The target is the His-Xaa-Ser system protein HsxD from Veillonella.

Target sequence: MANYFIRKENDFVYFVELKKEFYEPKAVMYAANMFTDQCYIKIDEVDFDTVGVWFKLKLEADKDKLERLLGDFCNEALKKQVQIDLDDRFGKLREIIYHKAFDKAGGID

Starting antibody Fv, with each chain numbered sequentially: VH: EVQLQQSGPELVKPGASVKMSCKASGYTSTDYMMNWVKQSHGKSLEWIGRIIAKNGYTFYNQKFKGKATLTVDKSSRTAHMELRSLTSADSALYFCVRLDYTREESKEYWGQGTTVTVSS VL: DILLTQSPAILSVSPGERVSFSCRASQSVGAFLHWYQQRTNGSPRLVIKYASTLESGIPSRFSGSGSGTDFTLSINSVESEDIADYYCQQFMQIPYTFGGGTKLEIK

Modelled complex:
């Protein structure tokens, strides 16, 4: 099952569907924010398992670049999601280390 | 070409319910959304909600939660809207609005409207 | 809810004149705004999508501009077939909302 689908509305508007199981809202919003100087962007729930991101070009002269821009967006969303997953893993480890340290220092529970 | 045919006019009493239909003729896709729009007094337009045809998932304008219920019958390819606990404020023209998506473009189709008249 | 304010309520112009319809949003809707035409006894018909994109089959005398909170629909040379009510509609966020409409009349 694909983690995203790209749909064309017209030459200046594309719509990307992202599966929620692969992308958290933070990753989607972070990636989208990287392109707000080039596009008007809307993020909305499409379905129970799907988030939609609409891209409307600000400059019609850039229409030939839109597909590359969407590919870049999808890559940035993936990169950010990987970073979030890694941060969660390190954060949990850091909490375990603190808990053990406090237990040795005086039994705080 | 898709044409949307809505069910005929309804004359109903206060407190009753009404269920109207919206059916596409010609080519039909399963990848569409059906929106519903209320038009009061021939001018004021209000979005009621939408339903995803593939799985029946709905989004409602909070104003119409509890008033309107949207469904789709996949076997007959017919969308329905039920309005309950009718009052005179519900007297209006109700449109179904179908939005089809393809890889190249989206297409939007409007039904002819169903008139609901609530008489005391 | 995002309020869309259309002004004026009625535009009365002579054939061949340029006319502009105003739509103001209570908060930014980016470019996620459509313009609809509704003739007497007809269903609404999409004229301009995404603030500025002319819908297929609509005469080139129609154009749209604006972003954020201020939007304009223009007809550069009004024809008798353009007599209708015109509505803006935002779809930036649920609930989607419509403006109150502007009626175009020909003198």
């Amino acid at each position: 099952m694909a983690n995203y689908f790209i749909r064309k509305e017209n030459d200046f508007v594309y719509f990307v569907e992202l599966k929620k199981e692969f992308y958290e809202p933070k990753a989607v919003m972070y990636a989208a924010n990287m392109f707000t100087d080039q596009c008007y962007i809307k993020i909305d729930e499409v379905d129970f398992d799907t988030v939609g991101v609409w891209f409307k070009l600000k400059l019609e002269a850039d229409k030939d670049k839109l597909e590359r821009l969407l590919g870049d967006f999808c890559n940035e969303a993936l990169k950010k999601q990987v970073q979030i997953d890694l941060d969660d893993r390190f954060g949990k480890l850091r909490e375990i280390i603190y808990h053990k340290a406090f237990d040795k220092a005086g039994g705080i529970d | 070409e898709v044409q949307l045919q809505q069910s005929g006019p309804e004359l109903v009493k206060p407190g009753a319910s009404v269920k109207m239909s919206c059916k596409a003729s010609g080519y039909t896709s399963t990848d569409y959304m059906m929106n519903w729009v209320k038009q009061s007094h021939g001018k004021s337009l209000e979005w009621i909600g939408r339903i995803i045809a593939k799985n029946g998932y709905t989004f409602y304008n909070q104003k119409f939660k509890g008033k309107a219920t949207l469904t789709v019958d996949k076997s007959s390819r017919t969308a329905h809207m039920e309005l309950r606990s009718l009052t005179s404020a519900d007297s209006a023209l109700y449109f179904c609005v179908r939005l089809d998506y393809t890889r190249e473009e989206s297409k939007e189709y409007w039904g002819q409207g169903t008139t609901v008249t609530v008489s005391s | 809810d995002i309020l869309l304010t259309q002004s004026p309520a009625i535009l009365s112009v002579s054939p061949g004149e340029r006319v502009s319809f105003s739509c103001r949003a209570s908060q930014s809707v980016g470019a996620f705004l459509h313009w609809y035409q509704q003739r007497t006894n007809g269903s609404p018909r999409l004229v301009i999508k995404y603030a500025s994109t002319l819908e297929s089959g609509i005469p080139s005398r129609f154009s749209g501009s604006g972003s954020g909170t201020d939007f304009t629909l223009s007809i550069n040379s009004v024809e008798s077939e353009d007599i209708a009510d015109y509505y803006c509609q935002q779809f930036m966020q649920i609930p989607y909302t419509f403006g109150g409409g502007t009626k175009l009349e020909i003198k």

Every structure and outcome described here was computed, and none was measured in a laboratory.

## Candidate 1: heavy Y57I

Heavy Tyr57, in CDR-H2, hydrogen-bonded to target Glu45 and packed against Glu45, Asp47 and Phe48. With isoleucine there, predicted affinity decreased sharply. The complex could not be modelled reliably, but a branched aliphatic side chain may have been a poor substitute for the flat ring.

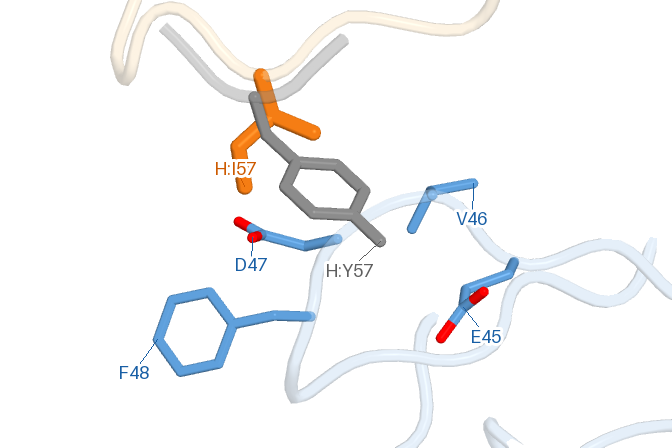
Heavy Y57I near target Glu45, Val46, Asp47 and Phe48, with the old side chain gray, the new one orange and target residues blue. Each close-up shows one of several predicted models, with close polar atoms joined by dashes; the description keeps to bonds found in a majority of the models.

## Candidate 2: heavy Y101Q, light F32W

Heavy Tyr101 grazed target Arg7, while light Phe32 lay against target Tyr40, Ile41, Lys42 and Trp54. The pair was computed to be favorable and became the current lead. Gln101 packed on Arg7, and Trp32 extended the old contacts to Phe55 and Lys56. Light Tyr50 also gained a backbone hydrogen bond to Lys56. The larger indole probably covered this patch better, though either mutation may have contributed.

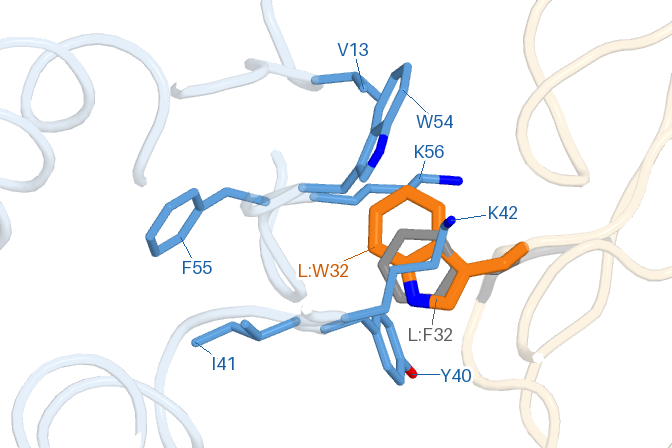
Light F32W with target Val13, Tyr40, Ile41, Lys42, Trp54, Phe55 and Lys56.

## Candidate 3: heavy Y57L, light Y50L

Two tyrosines became leucine: heavy Tyr57, on target Glu45, Asp47 and Phe48, and light Tyr50, which bonded to target Glu9 and Lys56 and packed on Glu9, Val13 and Trp54. This candidate was predicted to bind far more weakly than the current lead. No dependable placement emerged, and the loss of either side chain could have been responsible.

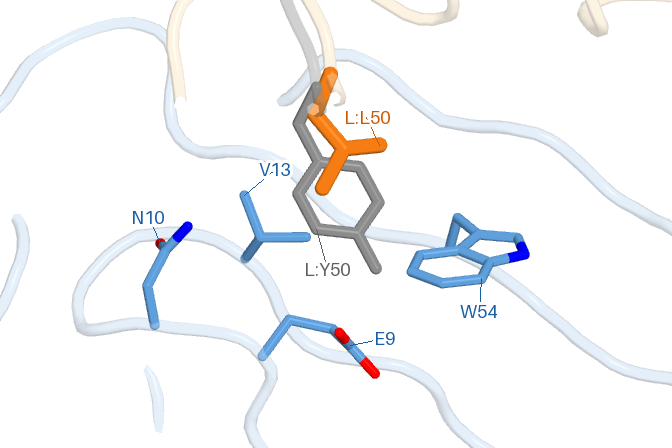
Light Y50L with target Glu9, Asn10, Val13 and Trp54.

## Candidate 4: heavy Y57W, light Y50M

The same tyrosines, with the same contacts, became tryptophan and methionine. Predicted affinity decreased steeply. Much of their packing survived, but the hydrogen bonds to target Glu45 and Glu9 vanished, and heavy Ile52 and Phe59 lost their packing on target residues 45 to 47. The bulky Trp57 may have displaced its neighbors, while Met50 offered Glu9 no hydrogen-bond donor.

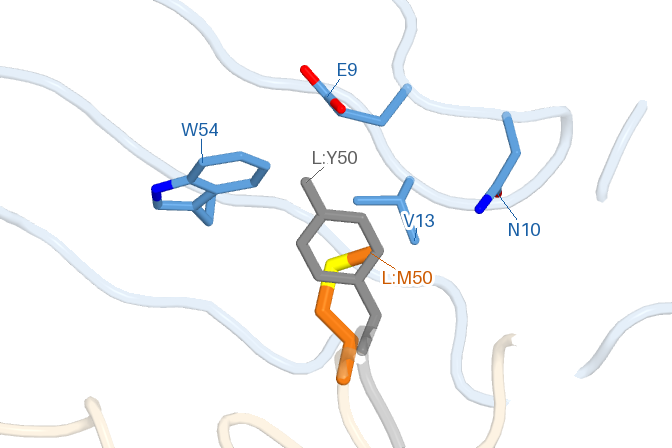
Light Y50M with target Glu9, Asn10, Val13 and Trp54.

## Candidate 5: heavy T102D, light F91L

Heavy Thr102 brushed target Arg7, and light Phe91 packed on target Lys42 and bonded to it through the backbone. Predicted affinity was essentially unchanged. Asp102 found no lasting partner, and Leu91 kept only the backbone bond, suggesting that the ring was dispensable. Light Tyr96 gained a bond to target Asp44, but light Tyr50 lost its bond to Glu9.

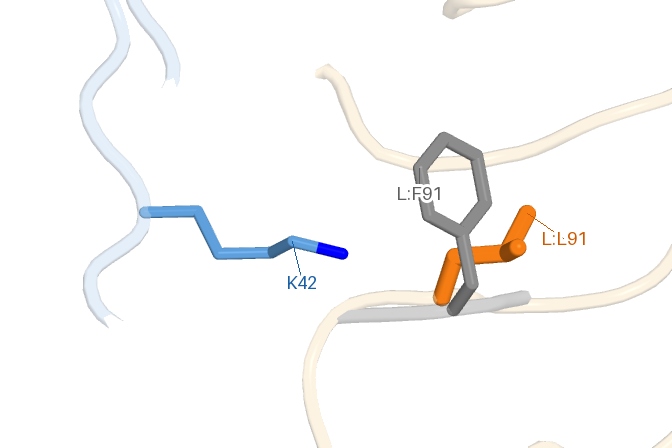
Light F91L beside target Lys42.

## Candidate 6: heavy R103K

Heavy Arg103, in CDR-H3, rested on target Phe5. The mutation was computed to be neutral. Lys103 only skimmed target Arg7 and Lys8, so the Phe5 contact probably contributed little.

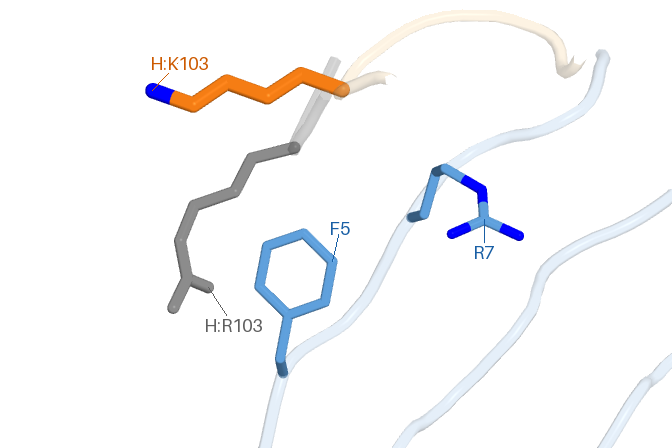
Heavy R103K near target Phe5 and Arg7.

## Candidate 7: heavy Y57V

Valine replaced heavy Tyr57, which still engaged target Glu45, Asp47 and Phe48. The candidate was predicted to bind more weakly. Val57 scarcely reached Asp47 and Phe48, and heavy Asn55 and Phe59 also lost packing. Valine was probably too short to do the ring's job.

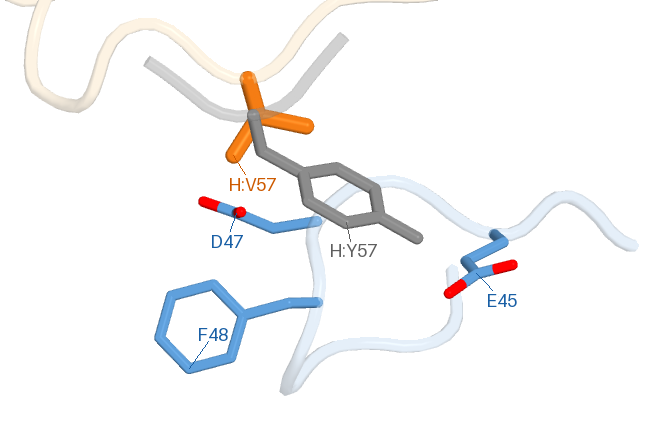
Heavy Y57V with target Glu45, Asp47 and Phe48.

## Candidate 8: heavy R103W, light G30W

Tryptophan replaced both heavy Arg103, on target Phe5, and light Gly30, at the edge of target Tyr40. Together they were computed to be strongly unfavorable. The modelled arrangement was too uncertain to interpret, although a large ring in place of glycine risks clashes and backbone strain.

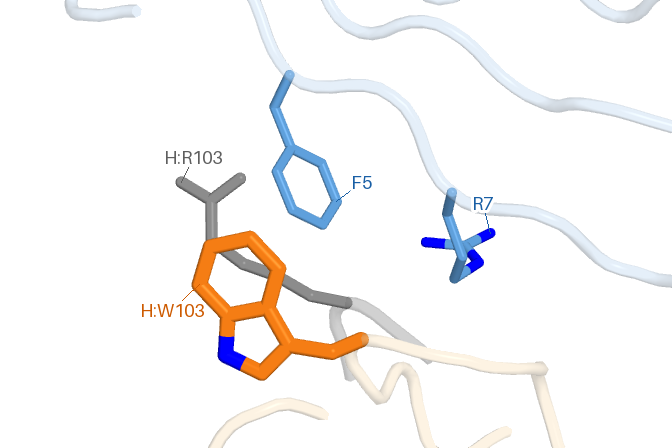
Heavy R103W near target Phe5 and Arg7.

## Candidate 9: heavy F59T, heavy E104Q

Heavy Phe59 packed on target Glu45 and Val46, and heavy Glu104 lightly touched target Arg7 and Lys8. Predicted affinity held about level. Thr59 made no persistent contact, Gln104 stayed at the fringe of Lys8, and heavy Tyr57 lost its packing on Glu45. Neither original side chain seemed essential at this stage.

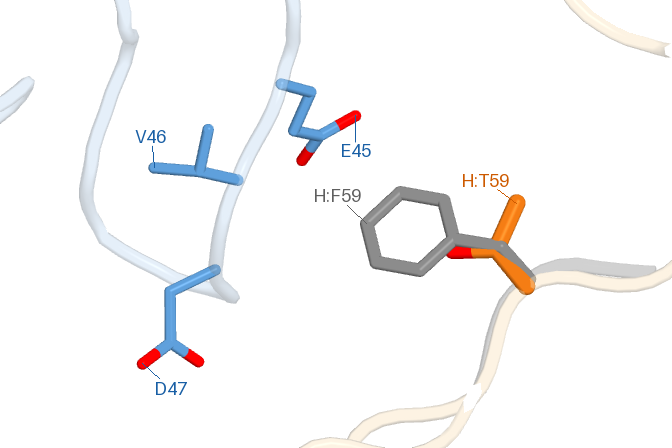
Heavy F59T with target Glu45, Val46 and Asp47.

## Candidate 10: light I94K

Light Ile94, in CDR-L3, had no regular contact with the target. With lysine, predicted affinity increased, making this the current lead. Lys94 formed a salt bridge with target Asp44 and a hydrogen bond to the Glu45 backbone, and light Tyr96 also bonded to Asp44. A long, positive side chain evidently suited this acidic strand, outweighing small losses elsewhere.

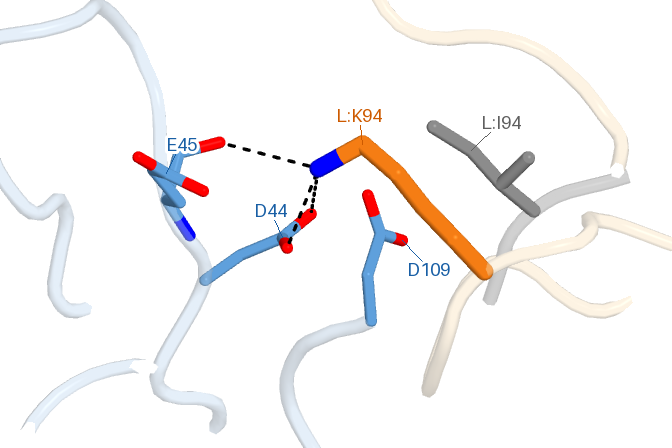
Light I94K with target Asp44, Glu45 and Asp109.

## Candidate 11: heavy S106R, light Y50Q

Heavy Ser106 hydrogen-bonded to target Glu9, while light Tyr50 now packed on target Val13 and made its backbone bond to Lys56. The candidate was predicted to bind more tightly and took over as the current lead.

Arg106 formed a salt bridge and a backbone hydrogen bond with Glu9 and packed on Phe15. Gln50 kept the tyrosine's contacts and added bonds to Glu9 and Asn10. Nearby, heavy Gln101 and Glu104 engaged target Lys8. Complementary charge and hydrogen bonding around Glu9 probably explained the gain, though the mutations were not tried separately.

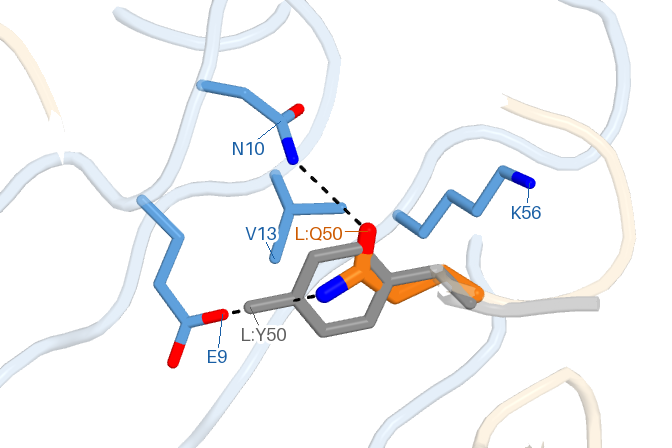
Light Y50Q with target Glu9, Asn10, Val13 and Lys56.

## Candidate 12: heavy E105R

Heavy Glu105 made only glancing contact with target Lys8 and Glu9. Reversing its charge left predicted affinity about the same. Arg105 remained peripheral to those residues and Asn10, probably because it was poorly placed for a salt bridge.

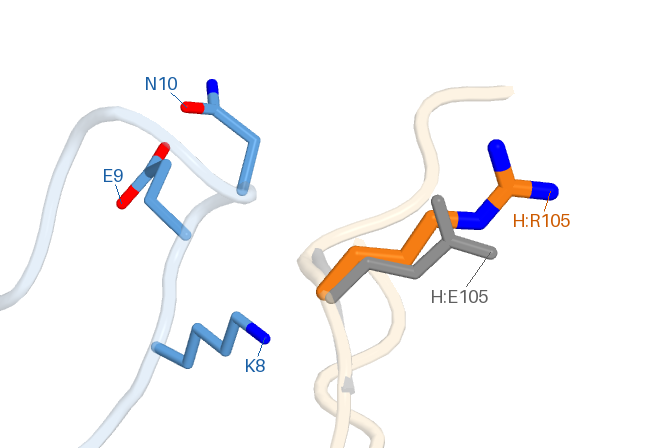
Heavy E105R near target Lys8, Glu9 and Asn10.

## Candidate 13: heavy E105Q, light A31L

Heavy Glu105, at the margin of target Lys8 and Glu9, changed along with light Ala31, which packed on target Tyr40. A large decrease in predicted affinity followed. Gln105 had no stable contact, Leu31 touched Tyr40 and Lys56, and heavy Gln101 let go of Arg7 and Lys8. Since position 105 had tolerated arginine, the bulkier Leu31 was the likelier cause, perhaps by shifting the binder.

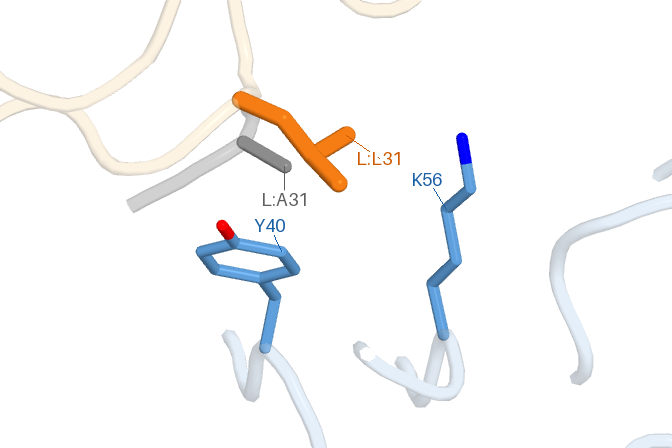
Light A31L with target Tyr40 and Lys56.

## Candidate 14: heavy Y57F, heavy T102G

By now heavy Tyr57 packed on target Asp47 and Phe48 without bonding to Glu45, and heavy Thr102 grazed target Lys8. The pair was computed to make little difference. Phe57 preserved the packing, and Gly102 had no consistent contact. In this lead, the ring at position 57 appeared to matter more than its hydroxyl.

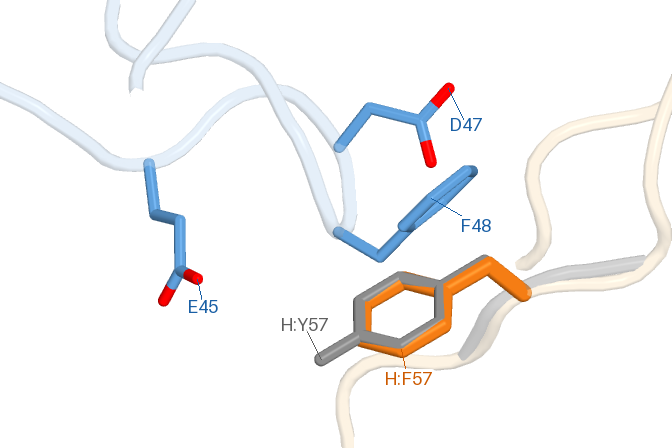
Heavy Y57F with target Glu45, Asp47 and Phe48.

## Candidate 15: heavy F59L, light T53S

Heavy Phe59 lay along target Glu45, Val46 and Asp47, and light Thr53 packed on target Phe12. Shrinking both was computed to be unfavorable. Each replacement made only faint contact, although heavy Tyr57 regained Glu45. Lost packing was a plausible cause, but threonine had been tolerated at heavy 59 earlier, so light Thr53's methyl may have mattered.

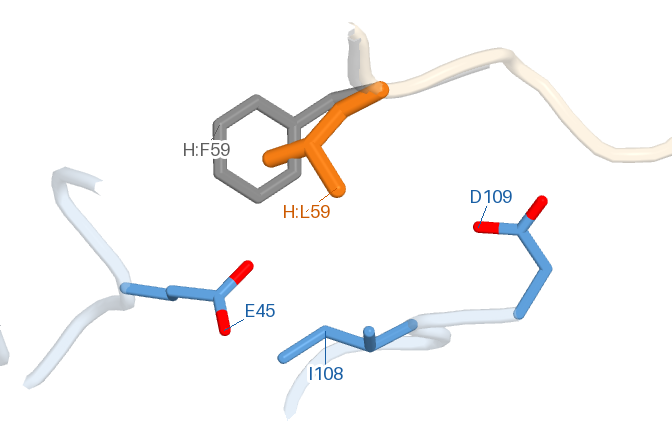
Heavy F59L with target Glu45, Ile108 and Asp109, with the old binder laid onto the new pose.

## Candidate 16: heavy I52V, light F91P

Heavy Ile52 packed on target Asp47, and light Phe91 still held target Lys42 by packing and a backbone bond. Predicted affinity hardly moved. Val52 kept its contact and Pro91 kept the backbone bond, again suggesting that the ring was optional. Heavy Arg106 lost its salt bridge to Glu9, so that bridge may not have been essential either.

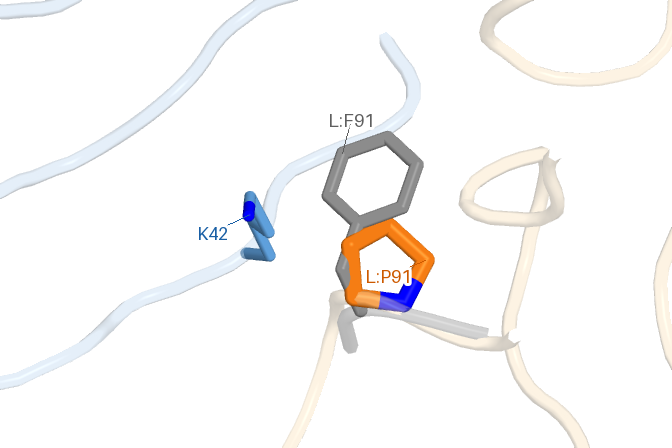
Light F91P beside target Lys42.

## Candidate 17: heavy K54H, light W32I

Heavy Lys54 just reached target Asp47, whereas light Trp32 spread across target Val13, Tyr40 to Lys42 and Trp54 to Lys56. The candidate was predicted to bind much more weakly. No trustworthy binding geometry was found. Loss of the broad indole was the likelier cause, though His54 could not be excluded.

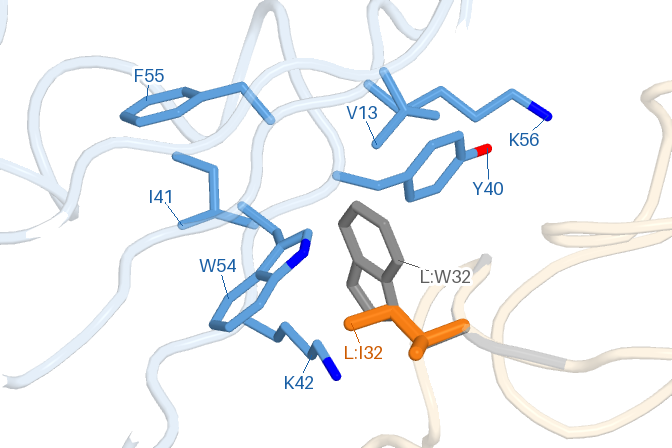
Light W32I with target Val13, Tyr40, Ile41, Lys42, Trp54, Phe55 and Lys56, with the variant laid onto the earlier design's pose.

## The final design

Candidate 11 was the best overall, carrying heavy Y101Q and S106R and light F32W, Y50Q and I94K. Its interface was modelled with confidence, and it was predicted to bind far more tightly than the starting antibody.

Final sequence: VH: EVQLQQSGPELVKPGASVKMSCKASGYTSTDYMMNWVKQSHGKSLEWIGRIIAKNGYTFYNQKFKGKATLTVDKSSRTAHMELRSLTSADSALYFCVRLDQTREERKEYWGQGTTVTVSS VL: DILLTQSPAILSVSPGERVSFSCRASQSVGAWLHWYQQRTNGSPRLVIKQASTLESGIPSRFSGSGSGTDFTLSINSVESEDIADYYCQQFMQKPYTFGGGTKLEIK

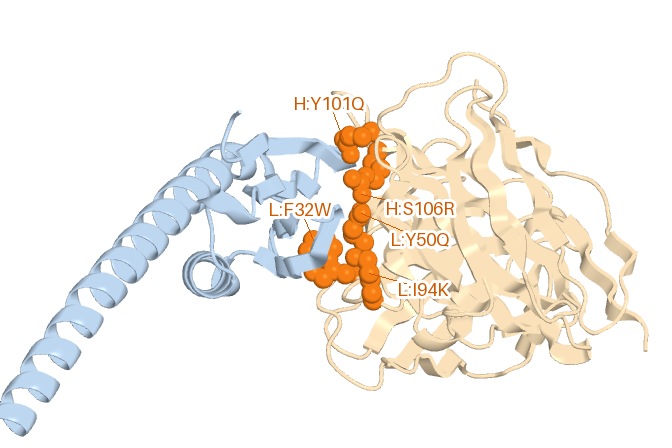
The whole final complex, with the target pale blue, the binder pale orange and side chains that differ from the start as orange spheres.

## What the predictions favored

The predictions favored a broad aromatic at light 32, ideally tryptophan, over the target's Tyr40 to Lys42 and Trp54 to Lys56 strands, and tyrosine or phenylalanine at heavy 57 against target Asp47 and Phe48. Acidic target residues suited positive or hydrogen-bonding partners: light Lys94 for Asp44, and heavy Arg106 with light Gln50 for Glu9. Heavy Gln101 fitted alongside target Arg7 and Lys8. Light 91 and heavy 102 and 105 appeared more forgiving.

The clearest thing to avoid was an aliphatic residue at heavy 57. Paired mutations also cautioned, less conclusively, against tryptophan there, bulk at light 30 or 31, leucine or methionine at light 50, isoleucine at light 32, and shrinking heavy 59 and light 53 together.